Design review of an antibody Fv against nucleoside-triphosphatase DRN45_01370

This site on nucleoside-triphosphatase DRN45_01370 combines a hydrophobic patch with several glutamates and a stretch of exposed backbone. A binder has to cover the nonpolar surface while compensating the polar groups for the water they lose.

Target sequence: MNILLTGKPRIGKTTIIKKVVKDLKDVGGFYTEEIGDGYRKGFRIITLDGREGVLAHMGIKSRYRVGKYGVNIEDLENIAVKSVEESLDKDIIVIDEIGKMEIFSEKFRNTLEKALDTGKVLGTIMKKSNYFADKVKSRKDVEIIPVEESNRDMLIEEIKETLNQKNLKHRT

Starting Fv: VH: EVTLKESGPALVKPTQTLTLTCTFSGFSLSDGFVRVGWIRQPPGKALEWLANIGLQDTKHYNPSLKNRLTISKDTSKNQVVLTMTNMDPVDTATYYCARLLFTRIDVWGQGTMVTVSS VL: DIQMTQSPSSLSASVGDRVTITCLASEDIFGAIAWYQQKPGKAPKLLIYALSRLESGVPSRFSGSGSGTDYTLTISSLQPEDFATYYCQQLLRRPLTFGGGTKVEIK

Modelled complex:
Amino acid sequence: MNILLTGKPRIGKTTIIKKVVKDLKDVGGFYTEEIGDGYRKGFRIITLDGREGVLAHMGIKSRYRVGKYGVNIEDLENIAVKSVEESLDKDIIVIDEIGKMEIFSEKFRNTLEKALDTGKVLGTIMKKSNYFADKVKSRKDVEIIPVEESNRDMLIEEIKETLNQKNLKHRT
Amino acid sequence: EVTLKESGPALVKPTQTLTLTCTFSGFSLSDGFVRVGWIRQPPGKALEWLANIGLQDTKHYNPSLKNRLTISKDTSKNQVVLTMTNMDPVDTATYYCARLLFTRIDVWGQGTMVTVSS
Amino acid sequence: DIQMTQSPSSLSASVGDRVTITCLASEDIFGAIAWYQQKPGKAPKLLIYALSRLESGVPSRFSGSGSGTDYTLTISSLQPEDFATYYCQQLLRRPLTFGGGTKVEIK
């Protein structure tokens, strides 16, 4: 069963994922972080094995844009998508985020479908309606969980309980 | 396939402790995001969540009843046990065992009626 | 705690009628809602979860909708087997809480 968190920007979706996977060994994929000190200039890619790239930036000239930010398709595909491809046999595949920027890449869309077919995705998905995102949200093997301040600690606890169950199965 | 069955006394005197056992089959607490819990329903009234327990022995209680409830499990027997202290006539209800997921309660036991009376 | 206020408490309807049952949450629950059907002497049965997803085996005449604090269960064409009591439940956070129920009776 795939778990995808949704909610407003900066509600803590990425923080939940980081806290949940912190002590797990068999985890792959990527998450994203804002670039900028006090003023958002873009977004970076960070794989769970420590590779870094740029997802999007104000200074990038690209035909693929979201607002002020040009999308770095090369880093998206060669770092983020590659990290997911390399992780299809892992216990948990982190994908943060299934969003407008990532959806521009056909390679991302195809690799995401392969990852979801494994049933091992823990990730985030854009809240707003989008043709591809809505297709993902409608999958029978996907659980969409809204994140709010009032349920954040509960979600961390419950997702950790499930992942610890998987860890126990692997150790025995 | 998936079943849960409640067992315990039909009648309890005021101040006594109620002990209910849920025996479940067709699934394990290790299956995905699964918890087993208890919900009660007074005659003609709304459903009330009481407690739940997961594989890692993580326990959650309704805060309004926290001091009266204890939930435990015996994984080898596929059993979950609810203990409720200091029973009162207002606690007269049908008590359900159920399987709880993130987004739903997907399977319910048939329920057991517990009457609290002198 | 999140309170769920369900209306109406009862209604009378004929076979073939469109039936609408409303739940109001005391705060936004972001679609974290499920709906249950309960017949006399029986346990509740899951109909709809995660706002609008039908449980396996539930007829397509049942649908869920809503947003914010306002949520609706709709039965598009009432059938004889649909005369029951219906409950909503929020699952955003603990304590998990239910609506007071809506009894659907034969007219």

All structures and effects here are computed predictions, and no binding has been measured. Numbering runs sequentially along each chain. Binder residues are labelled heavy-chain or light-chain, and unlabelled residues belong to the target. Each variant is built on and compared with the incumbent, the best design so far.

Light-chain R53->F replaces a CDR-L2 arginine that hydrogen-bonds to the target backbone at K137, S138 and R139. The mutation greatly weakens predicted affinity. No reliable pose emerges, plausibly because phenylalanine cannot donate those bonds.

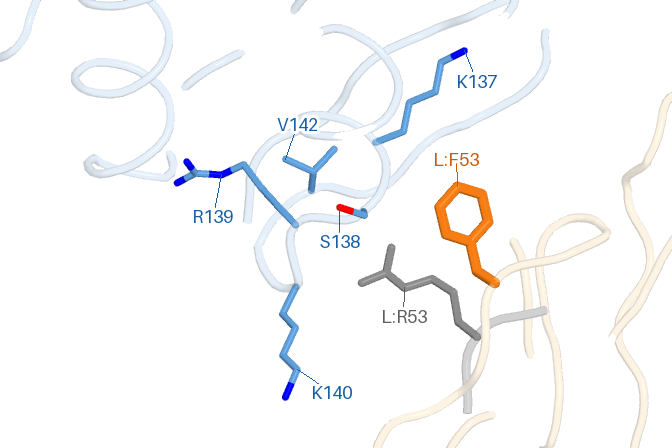
Light-chain R53->F near target K137, S138 and R139, with the old side chain gray, the new one orange and target residues blue. Here and below, any dashes link polar atoms that lie close in one sampled model; the text goes by what most predictions agree on, which may be fewer bonds.

Heavy-chain S30->D + heavy-chain L55->Y + light-chain R53->Y changes that arginine again, along with a CDR-H1 serine whose backbone bonds to K169 and a CDR-H2 leucine touching E161 and Q165. If these mutations were made, binding would probably be severely compromised. The complex is not confidently modelled, and losing the arginine may be reason enough.

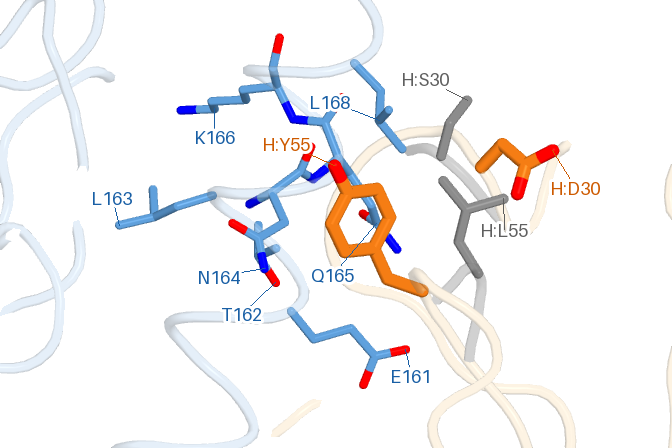
Heavy-chain S30->D + heavy-chain L55->Y, overlaid on the earlier pose near target E161, Q165 and L168.

Heavy-chain F33->G removes a CDR-H1 ring resting against I3, I159 and T162. The predicted effect is a large improvement, and this variant becomes the incumbent. Glycine only grazes the target, but heavy-chain F102 in CDR-H3 gains M1 and T162 while leaving L155, and heavy-chain D31 forms a salt bridge with K169. The removed ring may have been crowding the patch.

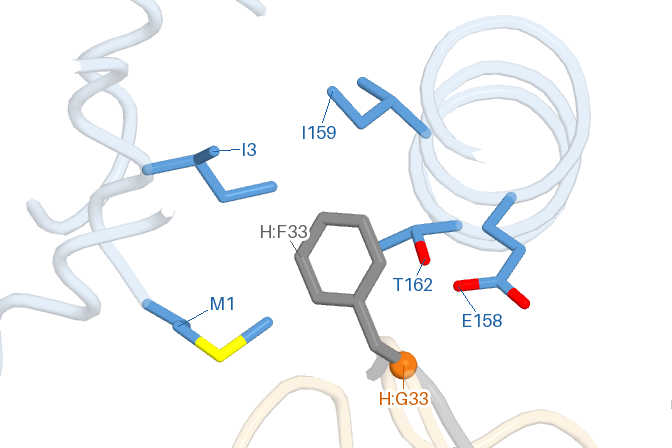
Heavy-chain F33->G beside target M1, I3, I159 and T162.

Light-chain F30->H alters a CDR-L1 ring lying against P146 and E148. It seems inconsequential for predicted binding and is not kept. Histidine retains the P146 contact and hydrogen-bonds to E148, apparently an even trade.

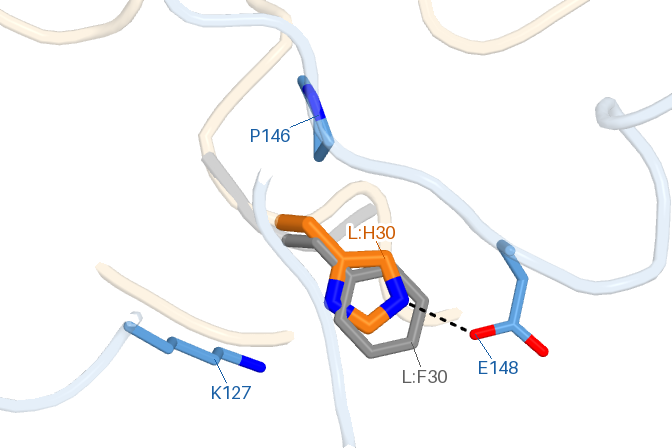
Light-chain F30->H beside target K127, P146 and E148.

Light-chain R53->D reverses the charge of the arginine, now bonded to the backbone of R139 and V142. Once it is introduced, the modelled interaction weakens. The binder adopts a different pose in which aspartate finds no lasting partner, as might be expected of a carboxylate offered to backbone carbonyls.

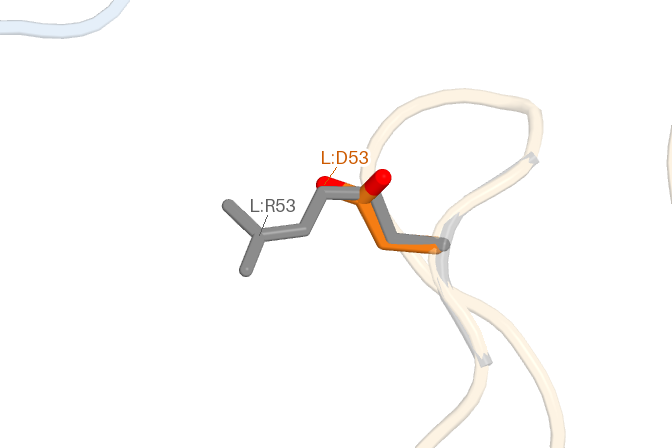
Light-chain R53->D, with the earlier binder overlaid on the variant's pose and no target residues drawn.

Heavy-chain R104->Y + light-chain R53->K + light-chain R94->Y replaces three arginines. The first, in CDR-H3, pairs with E143, the second bonds to the target backbone, and the third, in CDR-L3, touches M154 and pairs with E157 and E158. The set leaves predicted affinity about as it is, and the incumbent stays. Heavy-chain Y104 hydrogen-bonds to E143, the lysine bonds to the backbone of K137 and V142, and light-chain Y94 lies against M154 and E158. Neighboring bonds shift, with heavy-chain T103 losing E143, so gains and losses may cancel.

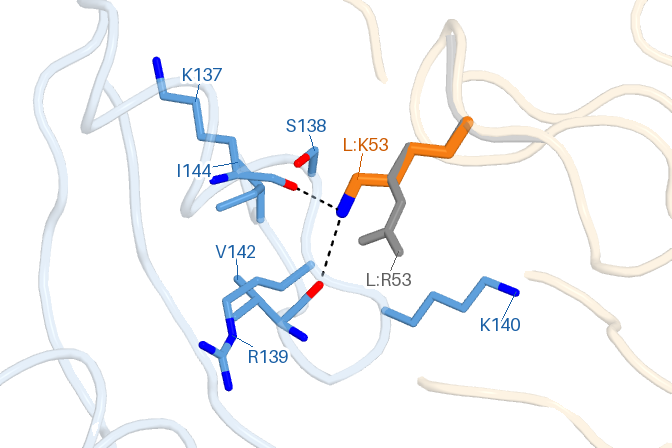
Light-chain R53->K near target K137, R139 and V142.

Heavy-chain R104->Q puts a neutral amide in place of the arginine paired with E143. With this change, binding would probably be badly compromised. No dependable pose results. Since tyrosine is tolerated here in combination, glutamine may lack reach as well as charge.

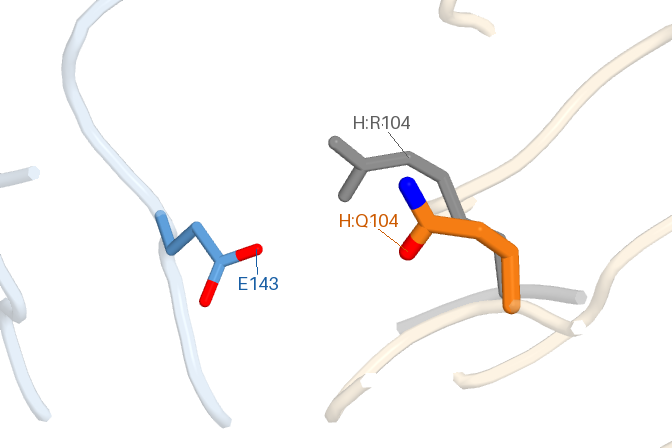
Heavy-chain R104->Q beside target E143.

Heavy-chain G54->N + heavy-chain L55->I + light-chain R94->Y changes a CDR-H2 glycine that brushes E161, the leucine against Q165, and the arginine paired with E157 and E158. Judged against the incumbent, the effect is a large reduction in predicted binding. The pose is uncertain, but a new side chain beside a beta-branched residue might distort CDR-H2.

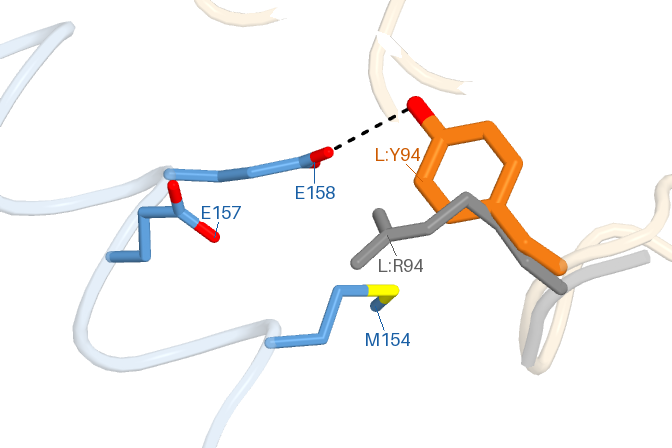
Light-chain R94->Y beside target M154, E157 and E158.

Heavy-chain G32->L + heavy-chain F102->Y + heavy-chain R104->K alters a CDR-H1 glycine skimming M1, T162 and Q165, the ring covering the patch around I3, I145 and I159, and the partner of E143. The combination seems strongly unfavorable to predicted binding. Without a trustworthy pose, added bulk, a buried hydroxyl and a shorter cation all remain possible causes.

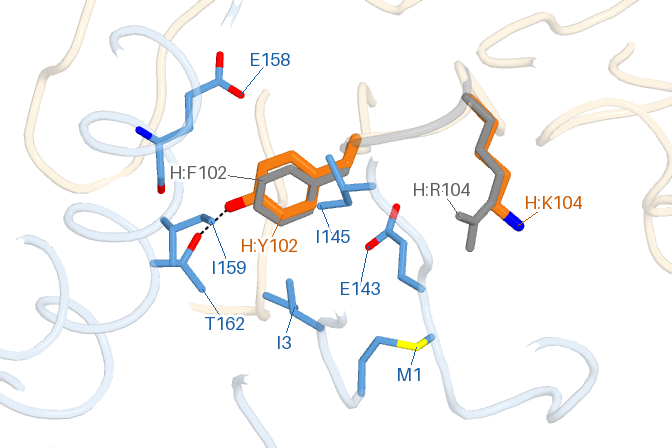
Heavy-chain F102->Y + heavy-chain R104->K near target I3, E143, I145 and I159.

Heavy-chain L55->D replaces the leucine that rests on Q165 and bonds through its backbone to E161. Once it is introduced, the modelled interaction persists essentially unaltered, and the mutation is not kept. Aspartate preserves both contacts and adds a hydrogen bond to Q165, while heavy-chain D31 loses K169. Leucine's hydrophobicity appears dispensable.

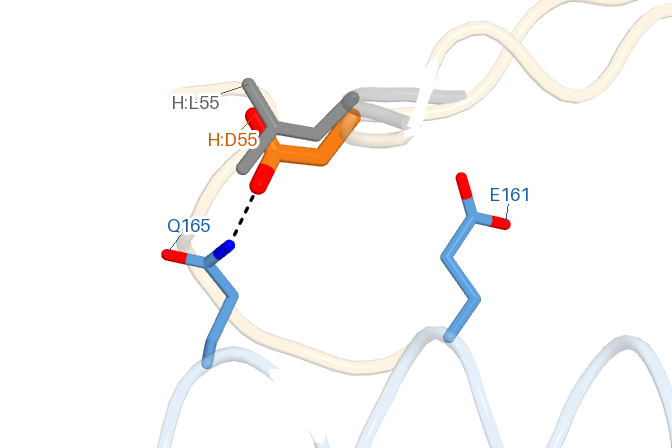
Heavy-chain L55->D beside target E161 and Q165.

Heavy-chain G32->L, now alone, enlarges the glycine lying lightly against M1, T162 and Q165. It sharply weakens predicted affinity. Leucine contacts M1, I3 and T162, but heavy-chain F102 loses M1 and heavy-chain D31 loses its salt bridge. As at the adjacent position, bulk in CDR-H1 seems to compete with CDR-H3 for the patch.

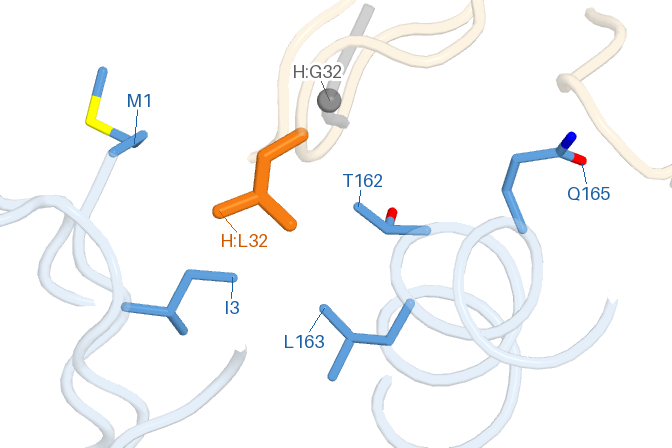
Heavy-chain G32->L beside target M1, I3, T162 and Q165.

Heavy-chain G32->S + heavy-chain R35->Y + light-chain F30->M changes the same glycine, the CDR-H1 arginine paired with E158, and the ring on P146 and E148. If these were made, binding would probably suffer greatly. The binder cannot be placed with confidence. Losing the salt bridge is a plausible cause, though no variant isolates it.

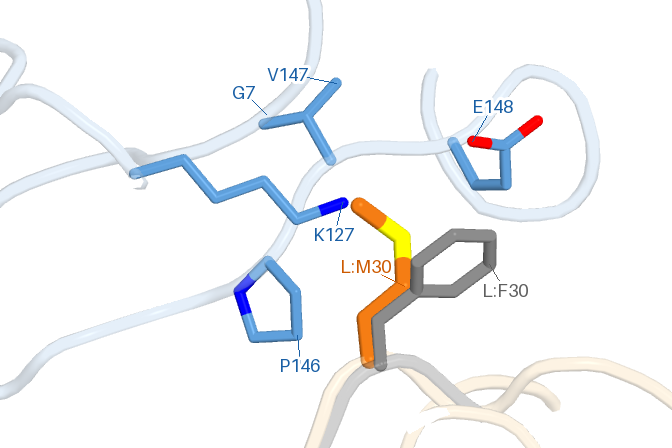
Light-chain F30->M, overlaid on the earlier pose near target K127, P146 and E148.

Light-chain R94->Y by itself replaces the arginine that touches M154 and forms salt bridges with E157 and E158. The computed effect is an improvement, and the mutation is carried forward. Tyrosine lies against M154 and E158 and hydrogen-bonds to the latter. Heavy-chain T58 and heavy-chain H60 gain bonds to E161 and E158 respectively, although heavy-chain D31 loses K169. A ring with a hydroxyl may suit this partly nonpolar spot better than a charge. The result also suggests that the accompanying mutations held back both earlier variants containing it.

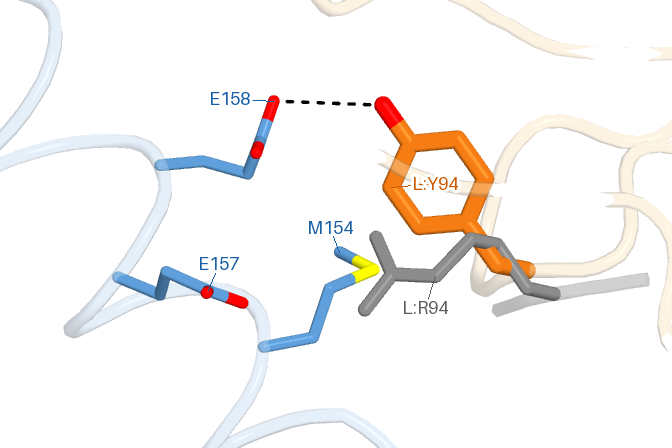
Light-chain R94->Y with target M154, E157 and E158.

Heavy-chain L55->S + light-chain F30->H + light-chain R53->K changes the leucine on Q165, the ring on P146 and E148, and the arginine now bonded to the backbone of S138, R139 and V142. The set seems favorable to predicted binding and is kept. Serine retains the backbone bond to E161, histidine stays on P146, and lysine rests against S138 while bonding to the backbone of K137, R139 and V142. Lysine may fit this stretch more closely, but the gain cannot be assigned to any single mutation.

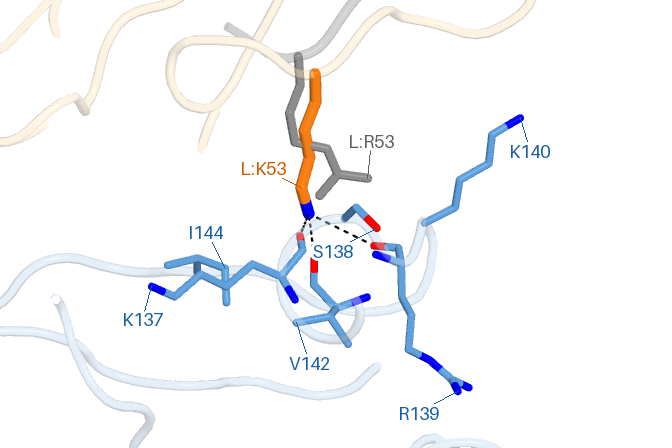
Light-chain R53->K near target K137, S138, R139 and V142.

The best design overall carries heavy-chain F33->G + heavy-chain L55->S + light-chain F30->H + light-chain R53->K + light-chain R94->Y. Its interface is confidently modelled, and it is predicted to bind far better than the start.

Final Fv: VH: EVTLKESGPALVKPTQTLTLTCTFSGFSLSDGGVRVGWIRQPPGKALEWLANIGSQDTKHYNPSLKNRLTISKDTSKNQVVLTMTNMDPVDTATYYCARLLFTRIDVWGQGTMVTVSS VL: DIQMTQSPSSLSASVGDRVTITCLASEDIHGAIAWYQQKPGKAPKLLIYALSKLESGVPSRFSGSGSGTDYTLTISSLQPEDFATYYCQQLLRYPLTFGGGTKVEIK

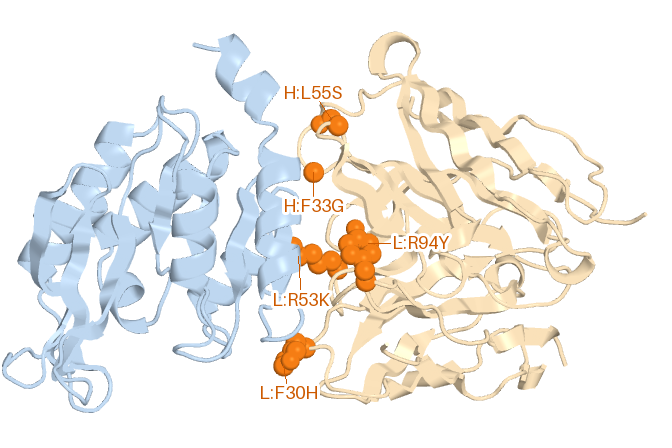
The whole final complex, with the target pale blue, the binder pale orange and side chains that differ from the start as orange spheres.

The predictions favor heavy-chain F102 on the hydrophobic patch of M1, I3, I145 and I159, with glycines at heavy-chain positions 32 and 33 apparently leaving it room. Around it, the favored design pairs heavy-chain R104 with E143 and heavy-chain R35 with E158, and sets light-chain Y94 against M154 and E158. Light-chain position 53 does best with a cationic donor, lysine or arginine, for the backbone between K137 and V142. Heavy-chain position 55 accepts small polar residues, and light-chain position 30 accepts phenylalanine or histidine against P146. The predictions argue against bulk at heavy-chain positions 32 and 33, glutamine at heavy-chain position 104, and aromatic or acidic side chains at light-chain position 53.